The starting design was a 72-residue minibinder directed at a Ner winged helix-turn-helix DNA-binding domain-containing protein from Rhodobacterales. Nothing was tested in the laboratory; all structures and all effects on binding were computed.

Target sequence: MQDLRERHLKTKYELQRAGSSFNEIARELGLSHSTVLSVSNSRSVSAKVQARIAEKIGVHPAEIWPERYPEYKGDPE

Starting design: LSNEMIPMSDYEVEQWITTLETTISLLPPTTNPSDVDDLKEGIEIYKKRRGKGRVPKWITDYAEFLIKKLLN

Predicted structure:
Amino acid sequence: MQDLRERHLKTKYELQRAGSSFNEIARELGLSHSTVLSVSNSRSVSAKVQARIAEKIGVHPAEIWPERYPEYKGDPE
Amino acid sequence: LSNEMIPMSDYEVEQWITTLETTISLLPPTTNPSDVDDLKEGIEIYKKRRGKGRVPKWITDYAEFLIKKLLN
Repeated sequence: MQDLRERHLKTKYELQRAGSSFNEIARELGLSHSTVLSVSNSRSVSAKVQARIAEKIGVHPAEIWPERYPEYKGDPE
Repeated sequence: LSNEMIPMSDYEVEQWITTLETTISLLPPTTNPSDVDDLKEGIEIYKKRRGKGRVPKWITDYAEFLIKKLLN
């Protein structure tokens, strides 16, 4: 499992590769840039922000934040 | 998102660290501090891969992307 800094860095890269940015996502959702960064860094949780980031990258949000979406992985609990 | 690992010798890991350090040294002082921090984190990731024989593919792709973005 990647540490949170590595995951944030990978997410930042994937957004940039897709031609997007955290700033663009903040603008589209009417949120501050710091709010979007907080979600990417796992300082807060927002399904809306996570879904938009994942949509831009072209993956399901559970592929970025597996601990936040245990139902997607078929959590054995 | 790929969790793919690619083979990389310790020699190649050191070459990547040097390349990233050199890139940082070439950047103008007006460079976005966030991009400089990303290069520095990339160096730390490569340092963690010393002796492992492989690195995550995404970090090498990202390093190439950042270099192209910043040294255009």

The binder laid its second and third helices against a helix near the target's N-terminus. From binder helix 2, Asp38, Glu41 and Lys48 formed salt bridges with target Lys12, Arg5 and Asp3, respectively, while Ser34 hydrogen-bonded to target Lys12 and Ile45 rested against target Glu6. From binder helix 3, Trp58, Asp61, Tyr62 and Phe65 covered a strip made up of target Glu6, Leu9, Lys10, Tyr13 and Gln16. The binder's N-terminal loop added contacts around target Lys10. Each mutant carried one replacement in the running best, which at first was the starting design, and was compared with it.

## Mutant 1: p.Asp38Glu

Binder Asp38, in helix 2, lay against target Leu9 and Lys12 and paired with the lysine's charge. Lengthening it to glutamate was predicted to diminish binding. Glu38 kept the salt bridge but lost the packing, and binder Ser34 lost its hydrogen bond to Lys12. The extra methylene probably disturbed a close fit, which a new salt bridge from binder Arg49 to target Glu6 did not offset.

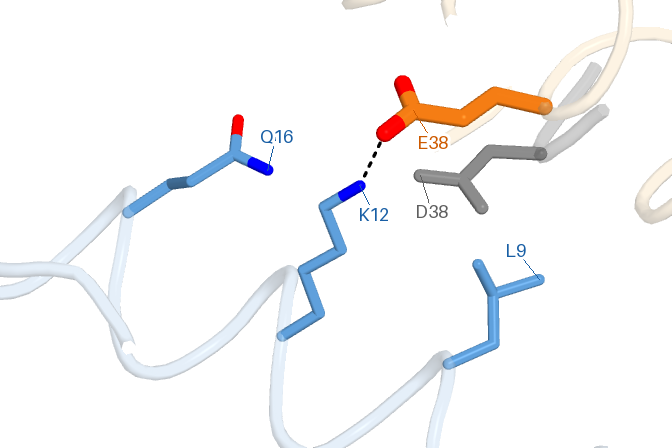
The p.Asp38Glu site, with the old side chain in gray, the new one in orange and target Leu9, Lys12 and Gln16 in blue. Only one of the repeated predictions is pictured each time, with dashes for its possible hydrogen bonds; the discussion ignores those that don't recur across predictions.

## Mutant 2: p.Asp38Leu

Leucine replaced the same aspartate, removing the charge that faced target Lys12. Predicted affinity decreased. The mutant could not be placed reliably on the target, so its contacts offered no explanation.

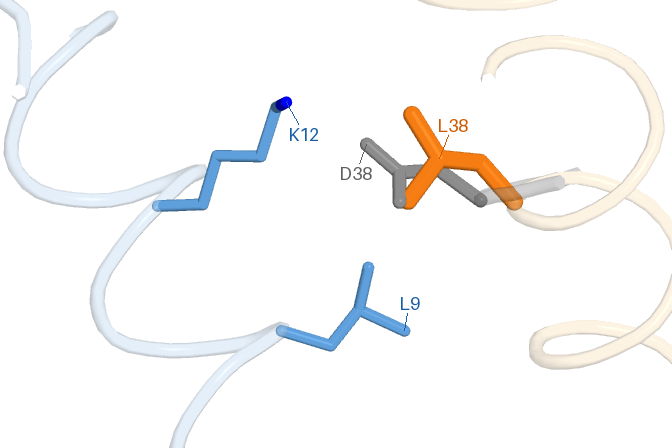
The p.Asp38Leu site with target Leu9 and Lys12.

## Mutant 3: p.Tyr62Phe

Binder Tyr62, in helix 3, rested on target Leu9 and Tyr13. Removing its hydroxyl left predicted affinity about the same, and the tyrosine was retained. Phe62 touched both target residues, suggesting that the ring supplied the useful contact.

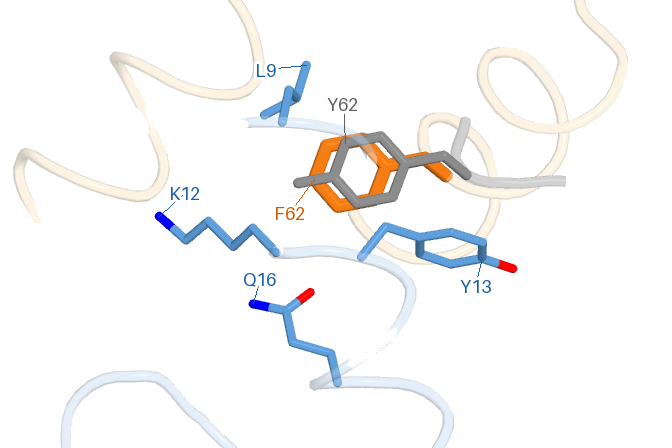
The p.Tyr62Phe replacement beside target Leu9, Lys12, Tyr13 and Gln16.

## Mutant 4: p.Asn3Gly

Asn3, in the binder's N-terminal loop, only grazed target Lys10. The glycine mutant was a comparable predicted binder and was not carried forward. Gly3 had no persistent contact with the target, but there had apparently been little to lose.

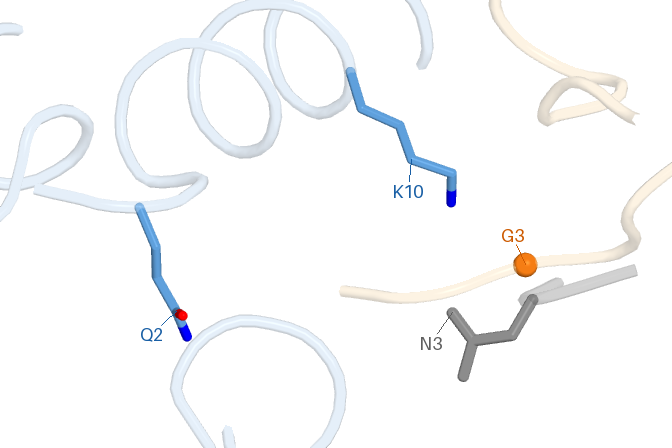
The p.Asn3Gly site with target Gln2 and Lys10.

## Mutant 5: p.Leu1Phe

Leu1, at the tip of the binder's loop, sat against target Lys10, Glu14 and Ile64. Phenylalanine there was predicted to boost binding, and this mutant became the running best. Phe1 kept those contacts, reached target Thr11 and added a backbone hydrogen bond to Lys10. The larger side chain probably covered this patch more fully.

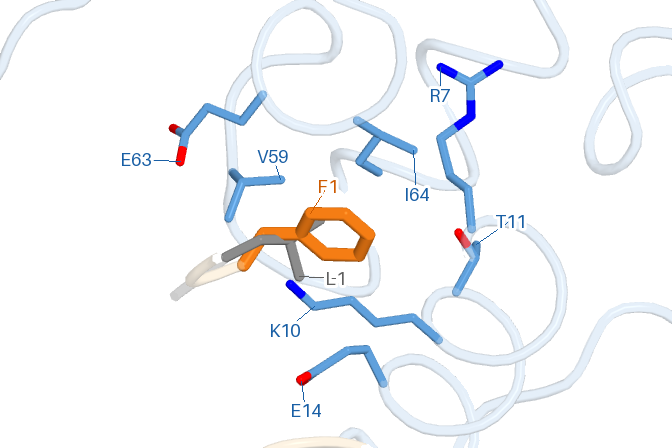
The p.Leu1Phe replacement among target residues including Lys10, Thr11, Glu14 and Ile64.

## Mutant 6: p.Trp58Asp

Binder Trp58, in helix 3, spanned target Glu6, Leu9 and Lys10. Exchanging it for aspartate gave a poorer predicted binder. Of those contacts, Asp58 kept only Lys10, and its charge came close to the acidic target Glu14. Lost packing and repulsion likely outweighed new contacts from binder Ile59 to target Leu9 and from binder Arg49 to target Glu6.

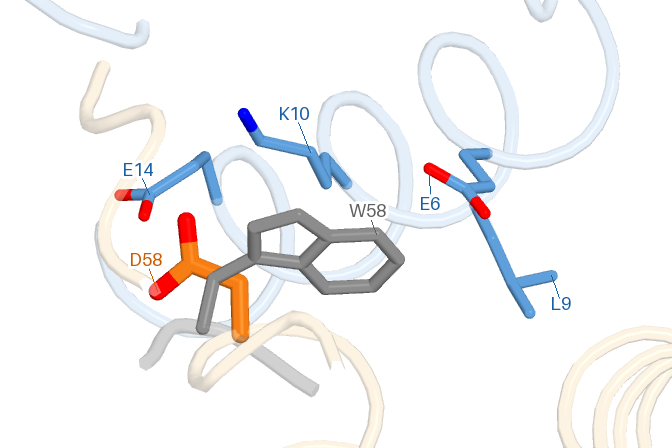
The p.Trp58Asp site with target Glu6, Leu9, Lys10 and Glu14.

## Mutant 7: p.Asp38Glu

Glutamate again replaced binder Asp38 beside target Leu9 and Lys12, now in the design carrying Phe1. Predicted affinity decreased. Glu38 held on to Lys12 but left Leu9. Hydrogen bonds from binder Ser34 to target Lys12 and from binder Tyr62 to target Gln16 were lost, as was the salt bridge from binder Lys48 to target Asp3. Conserving the charge apparently did not make up for the added length.

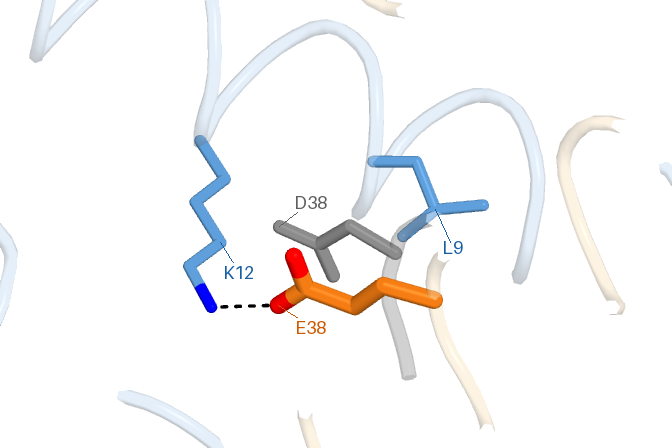
The p.Asp38Glu replacement beside target Leu9 and Lys12.

## Mutant 8: p.Ile45Lys

Binder Ile45, in helix 2, leaned on target Glu6. Lysine in its place was predicted to diminish binding sharply. Lys45 still touched Glu6 but formed no salt bridge with it, while binder Lys48 and Tyr62 lost their polar links to target Asp3 and Gln16. The site may have needed compact, nonpolar packing more than an opposite charge.

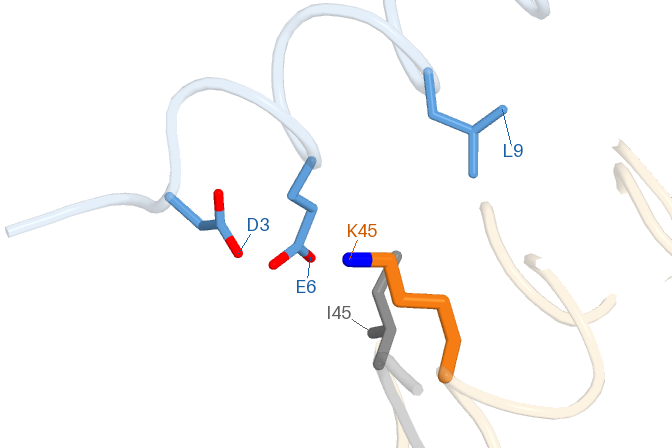
The p.Ile45Lys site with target Asp3, Glu6 and Leu9.

## Mutant 9: p.Asp38Asn

Binder Asp38, the charged partner of target Lys12, was changed to its neutral amide. The result was a much poorer predicted binder. Asn38 made only a hydrogen bond to Lys12, binder Ser34 lost its own bond to that lysine, and binder Asp61 came away from target Tyr13. Asparagine seemingly gave up the salt bridge without allowing a closer fit in return.

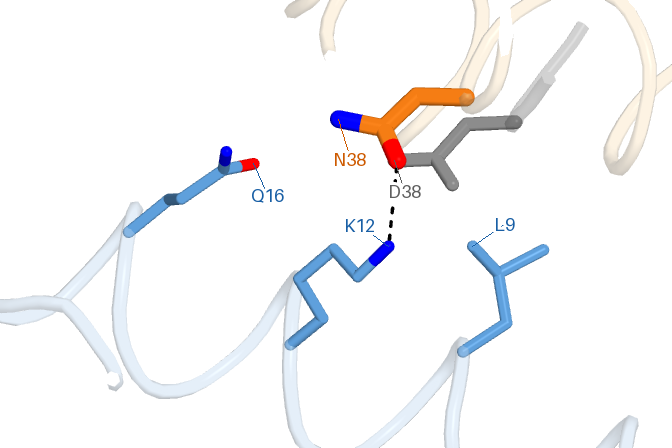
The p.Asp38Asn replacement near target Leu9, Lys12 and Gln16.

## Mutant 10: p.Phe1Arg

Binder Phe1 covered target Lys10, Thr11, Glu14 and Ile64. With arginine there, predicted affinity increased, making this mutant the running best. Arg1 still lay along Lys10 and Ile64, and it formed a salt bridge with Glu14, a hydrogen bond to Thr11 and a backbone hydrogen bond to target Glu63. These polar contacts probably outweighed both the nearby positive charge of Lys10 and the loss of contact between binder Phe65 and target Gln16.

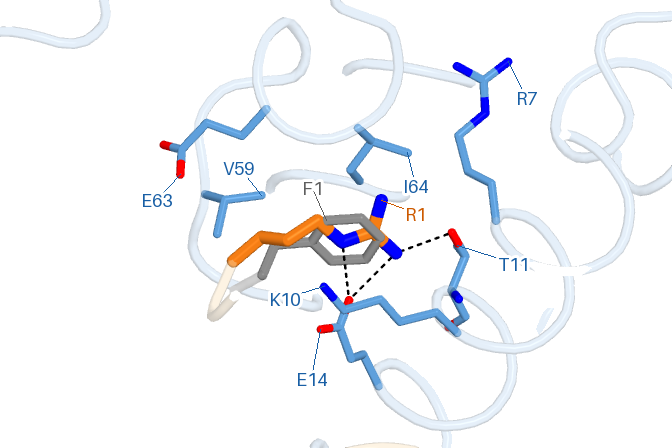
The p.Phe1Arg site among target residues including Lys10, Thr11, Glu14, Glu63 and Ile64.

## Mutant 11: p.Arg1Asp

Aspartate reversed the charge of binder Arg1, which had paired with target Glu14. The replacement was predicted to diminish binding. Asp1 made no lasting target contact, and binder Tyr62 lost its hydrogen bond to target Gln16, although binder Phe65 returned to that residue. A short acid presumably lacked reach and was repelled by target Glu14 and Glu63.

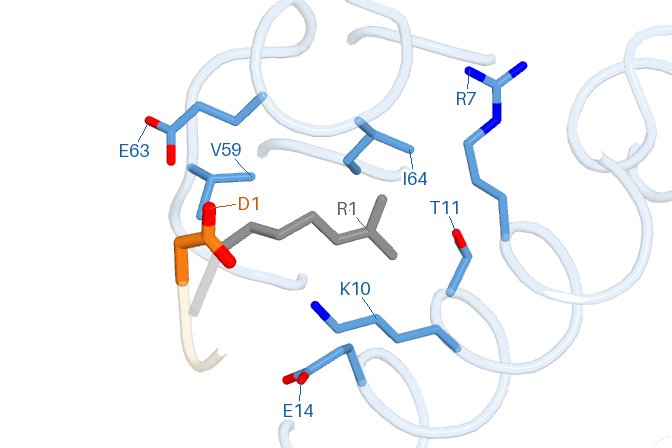
The p.Arg1Asp replacement with nearby target residues including Lys10, Glu14 and Glu63.

## Mutant 12: p.Asp38Leu

Leucine was again substituted for binder Asp38 next to target Leu9 and Lys12, this time with binder Arg1 present. Predicted affinity decreased steeply. Leu38 touched only Lys12, and both the salt bridge and the hydrogen bond from binder Ser34 were gone. A bulky nonpolar group likely deprived the lysine's charged tip of polar partners.

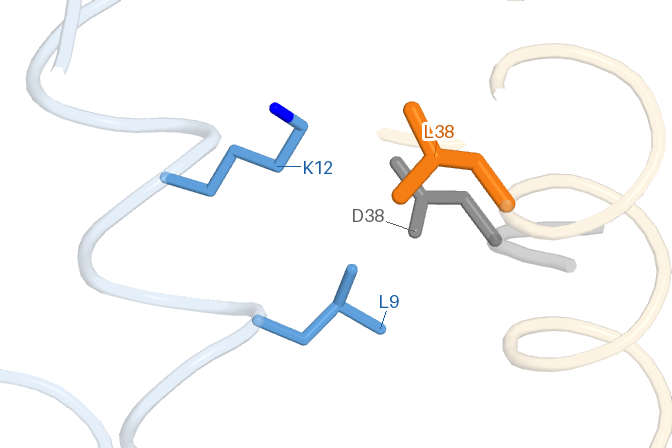
The p.Asp38Leu replacement next to target Leu9 and Lys12.

## Mutant 13: p.Trp58Gly

Glycine removed the whole side chain of binder Trp58, which had covered target Glu6, Leu9 and Lys10. This mutant was a far poorer predicted binder. Its placement was too uncertain for contacts to be read, but the result, like that for aspartate, suggested that the broad indole ring anchored helix 3.

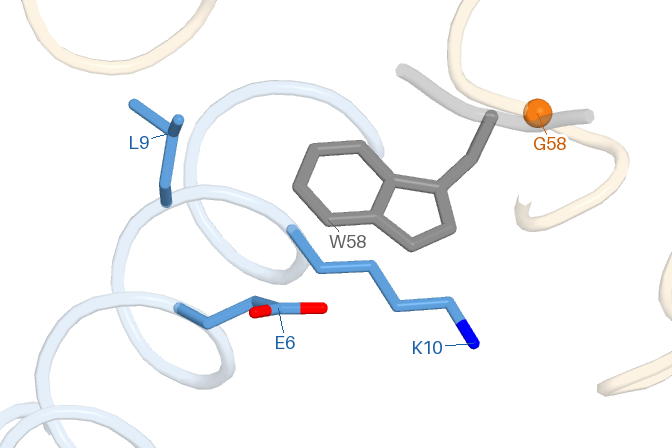
The p.Trp58Gly mutant superimposed on the earlier design's pose, with target Glu6, Leu9 and Lys10.

## Mutant 14: p.Ser2Asn

Ser2, in the binder's loop, formed a backbone hydrogen bond with target Lys10. Asparagine made no appreciable difference to predicted binding, so serine stayed. Asn2 formed the same bond, as might be expected for a contact made through the main chain.

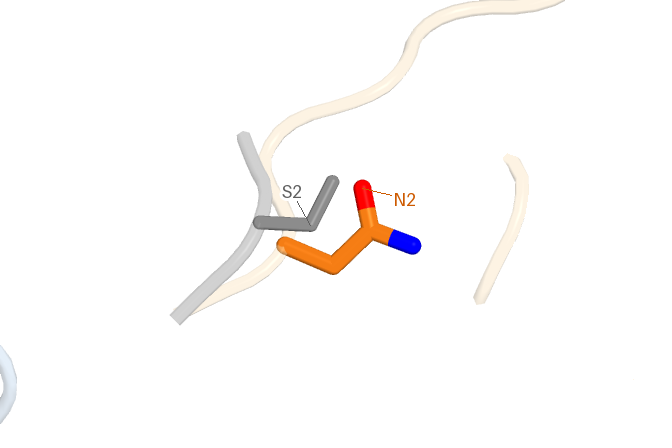
The p.Ser2Asn site, with no target residue near enough to be shown.

## Mutant 15: p.Arg1Glu

Binder Arg1, which engaged target Lys10, Thr11, Glu14, Glu63 and Ile64, was replaced with glutamate. Predicted affinity decreased. Glu1 found no stable hold on the target. Since the longer acid fared like aspartate, negative charge was the likelier problem at this position.

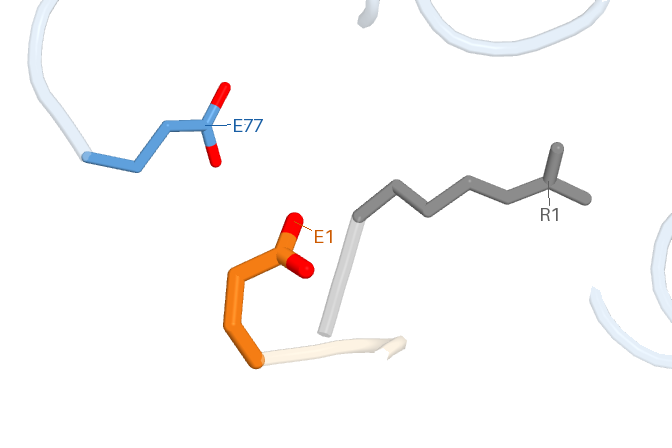
The p.Arg1Glu site with target Glu77, the previous binder superimposed on the new pose.

## Mutant 16: p.Tyr62Leu

In the running best, binder Tyr62 lay on target Leu9 and Tyr13 and hydrogen-bonded to target Gln16. Leucine gave a roughly equal predicted binder and was not adopted. Leu62 kept the packing without the hydrogen bond, and binder Arg49 gained a salt bridge to target Glu6. Together with the phenylalanine mutant, this suggested that hydrophobic bulk was sufficient here.

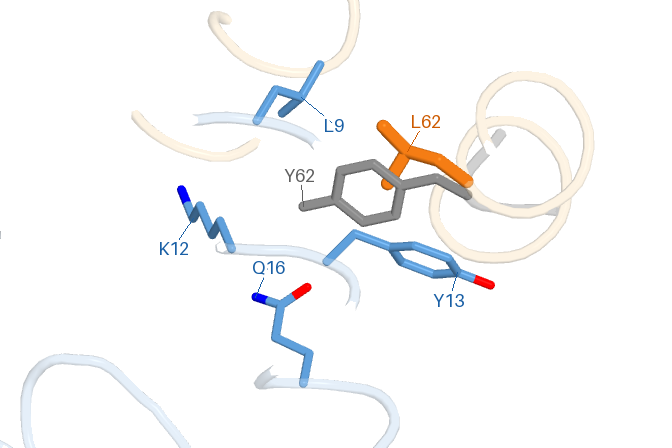
The p.Tyr62Leu replacement beside target Leu9, Lys12, Tyr13 and Gln16.

## Mutant 17: p.Asp38Ser

Serine replaced binder Asp38, which had touched target Leu9 and formed a salt bridge with target Lys12. The replacement was predicted to boost binding greatly, and the mutant became the running best. Ser38 hydrogen-bonded to Lys12, and binder Ser34 added a backbone hydrogen bond to the same lysine. Target Gln16 gained a hydrogen bond from binder Asp35 and packing from binder Tyr62. The small polar side chain probably let helix 2 settle closer. By contrast, glutamate, asparagine and leucine had each cost Ser34 its bond wherever contacts could be read.

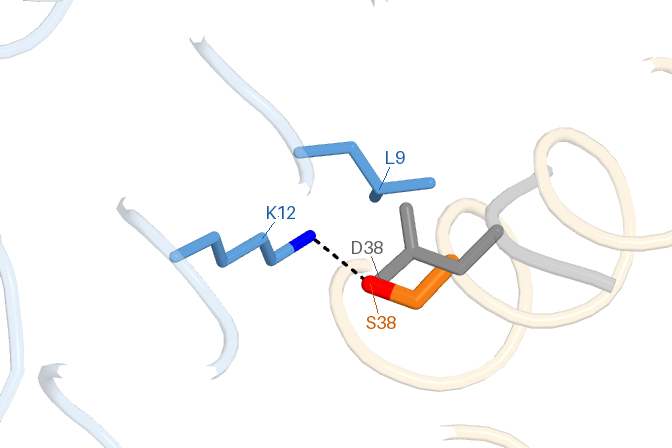
The p.Asp38Ser site with target Leu9 and Lys12.

## Mutant 18: p.Lys69Ser

Binder Lys69, near the end of helix 3, made only glancing contact with target Gln16. Predicted affinity was essentially unchanged with serine, and the lysine was kept. Ser69 made no consistent target contact, suggesting that the position lay outside the working interface.

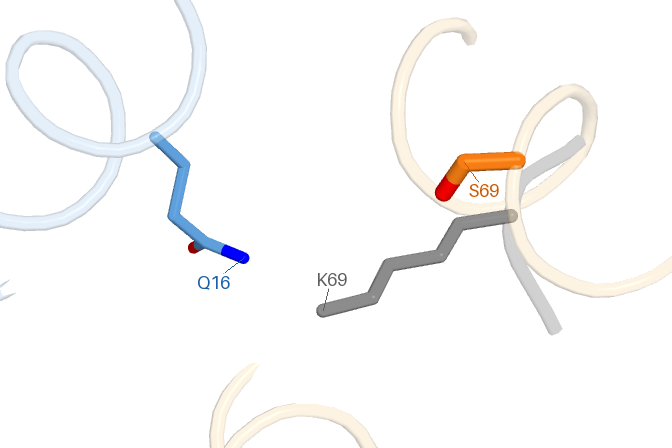
The p.Lys69Ser replacement near target Gln16.

## The resulting design

The best design overall was mutant 17, which carried p.Leu1Arg+p.Asp38Ser relative to the starting design and was a far better predicted binder.

Final design: RSNEMIPMSDYEVEQWITTLETTISLLPPTTNPSDVDSLKEGIEIYKKRRGKGRVPKWITDYAEFLIKKLLN

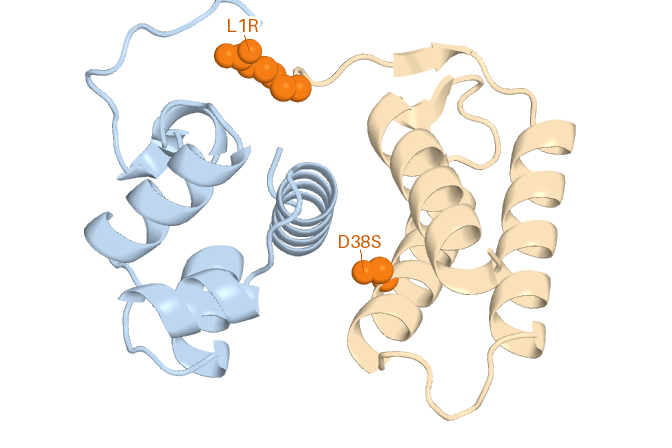
The final complex, with the target in pale blue, the binder in pale orange and the side chains changed by p.Leu1Arg+p.Asp38Ser as orange spheres.

The final interface was modelled with confidence. Binder Trp58, Asp61, Tyr62 and Phe65 followed the target helix from Glu6 to Arg17, while binder Ser34, Asp35 and Ser38 supplied hydrogen bonds around target Lys12 and Gln16. Binder Glu41 and Lys48 retained their salt bridges to target Arg5 and Asp3, although neither position was varied. In the loop, binder Ser2 and Asn3 hydrogen-bonded to target Lys10. Binder Arg1 was not among the main contacts in this model, so the case for it rested on the earlier comparisons.

For this target, the predictions favored a binder with a large aromatic side chain at position 58, a branched nonpolar one at 45 and hydrophobic bulk at 62, where tyrosine, phenylalanine and leucine served about equally. At position 38 they favored a small hydrogen-bonding side chain, serine, even over a salt bridge to target Lys12. At position 1 they favored a long, positively charged side chain able to reach target Glu14, with phenylalanine next best. They were indifferent to the replacements tried at binder positions 2, 3 and 69, and they weighed against acids at 1, lysine at 45, aspartate or glycine at 58, and glutamate, asparagine or leucine at 38.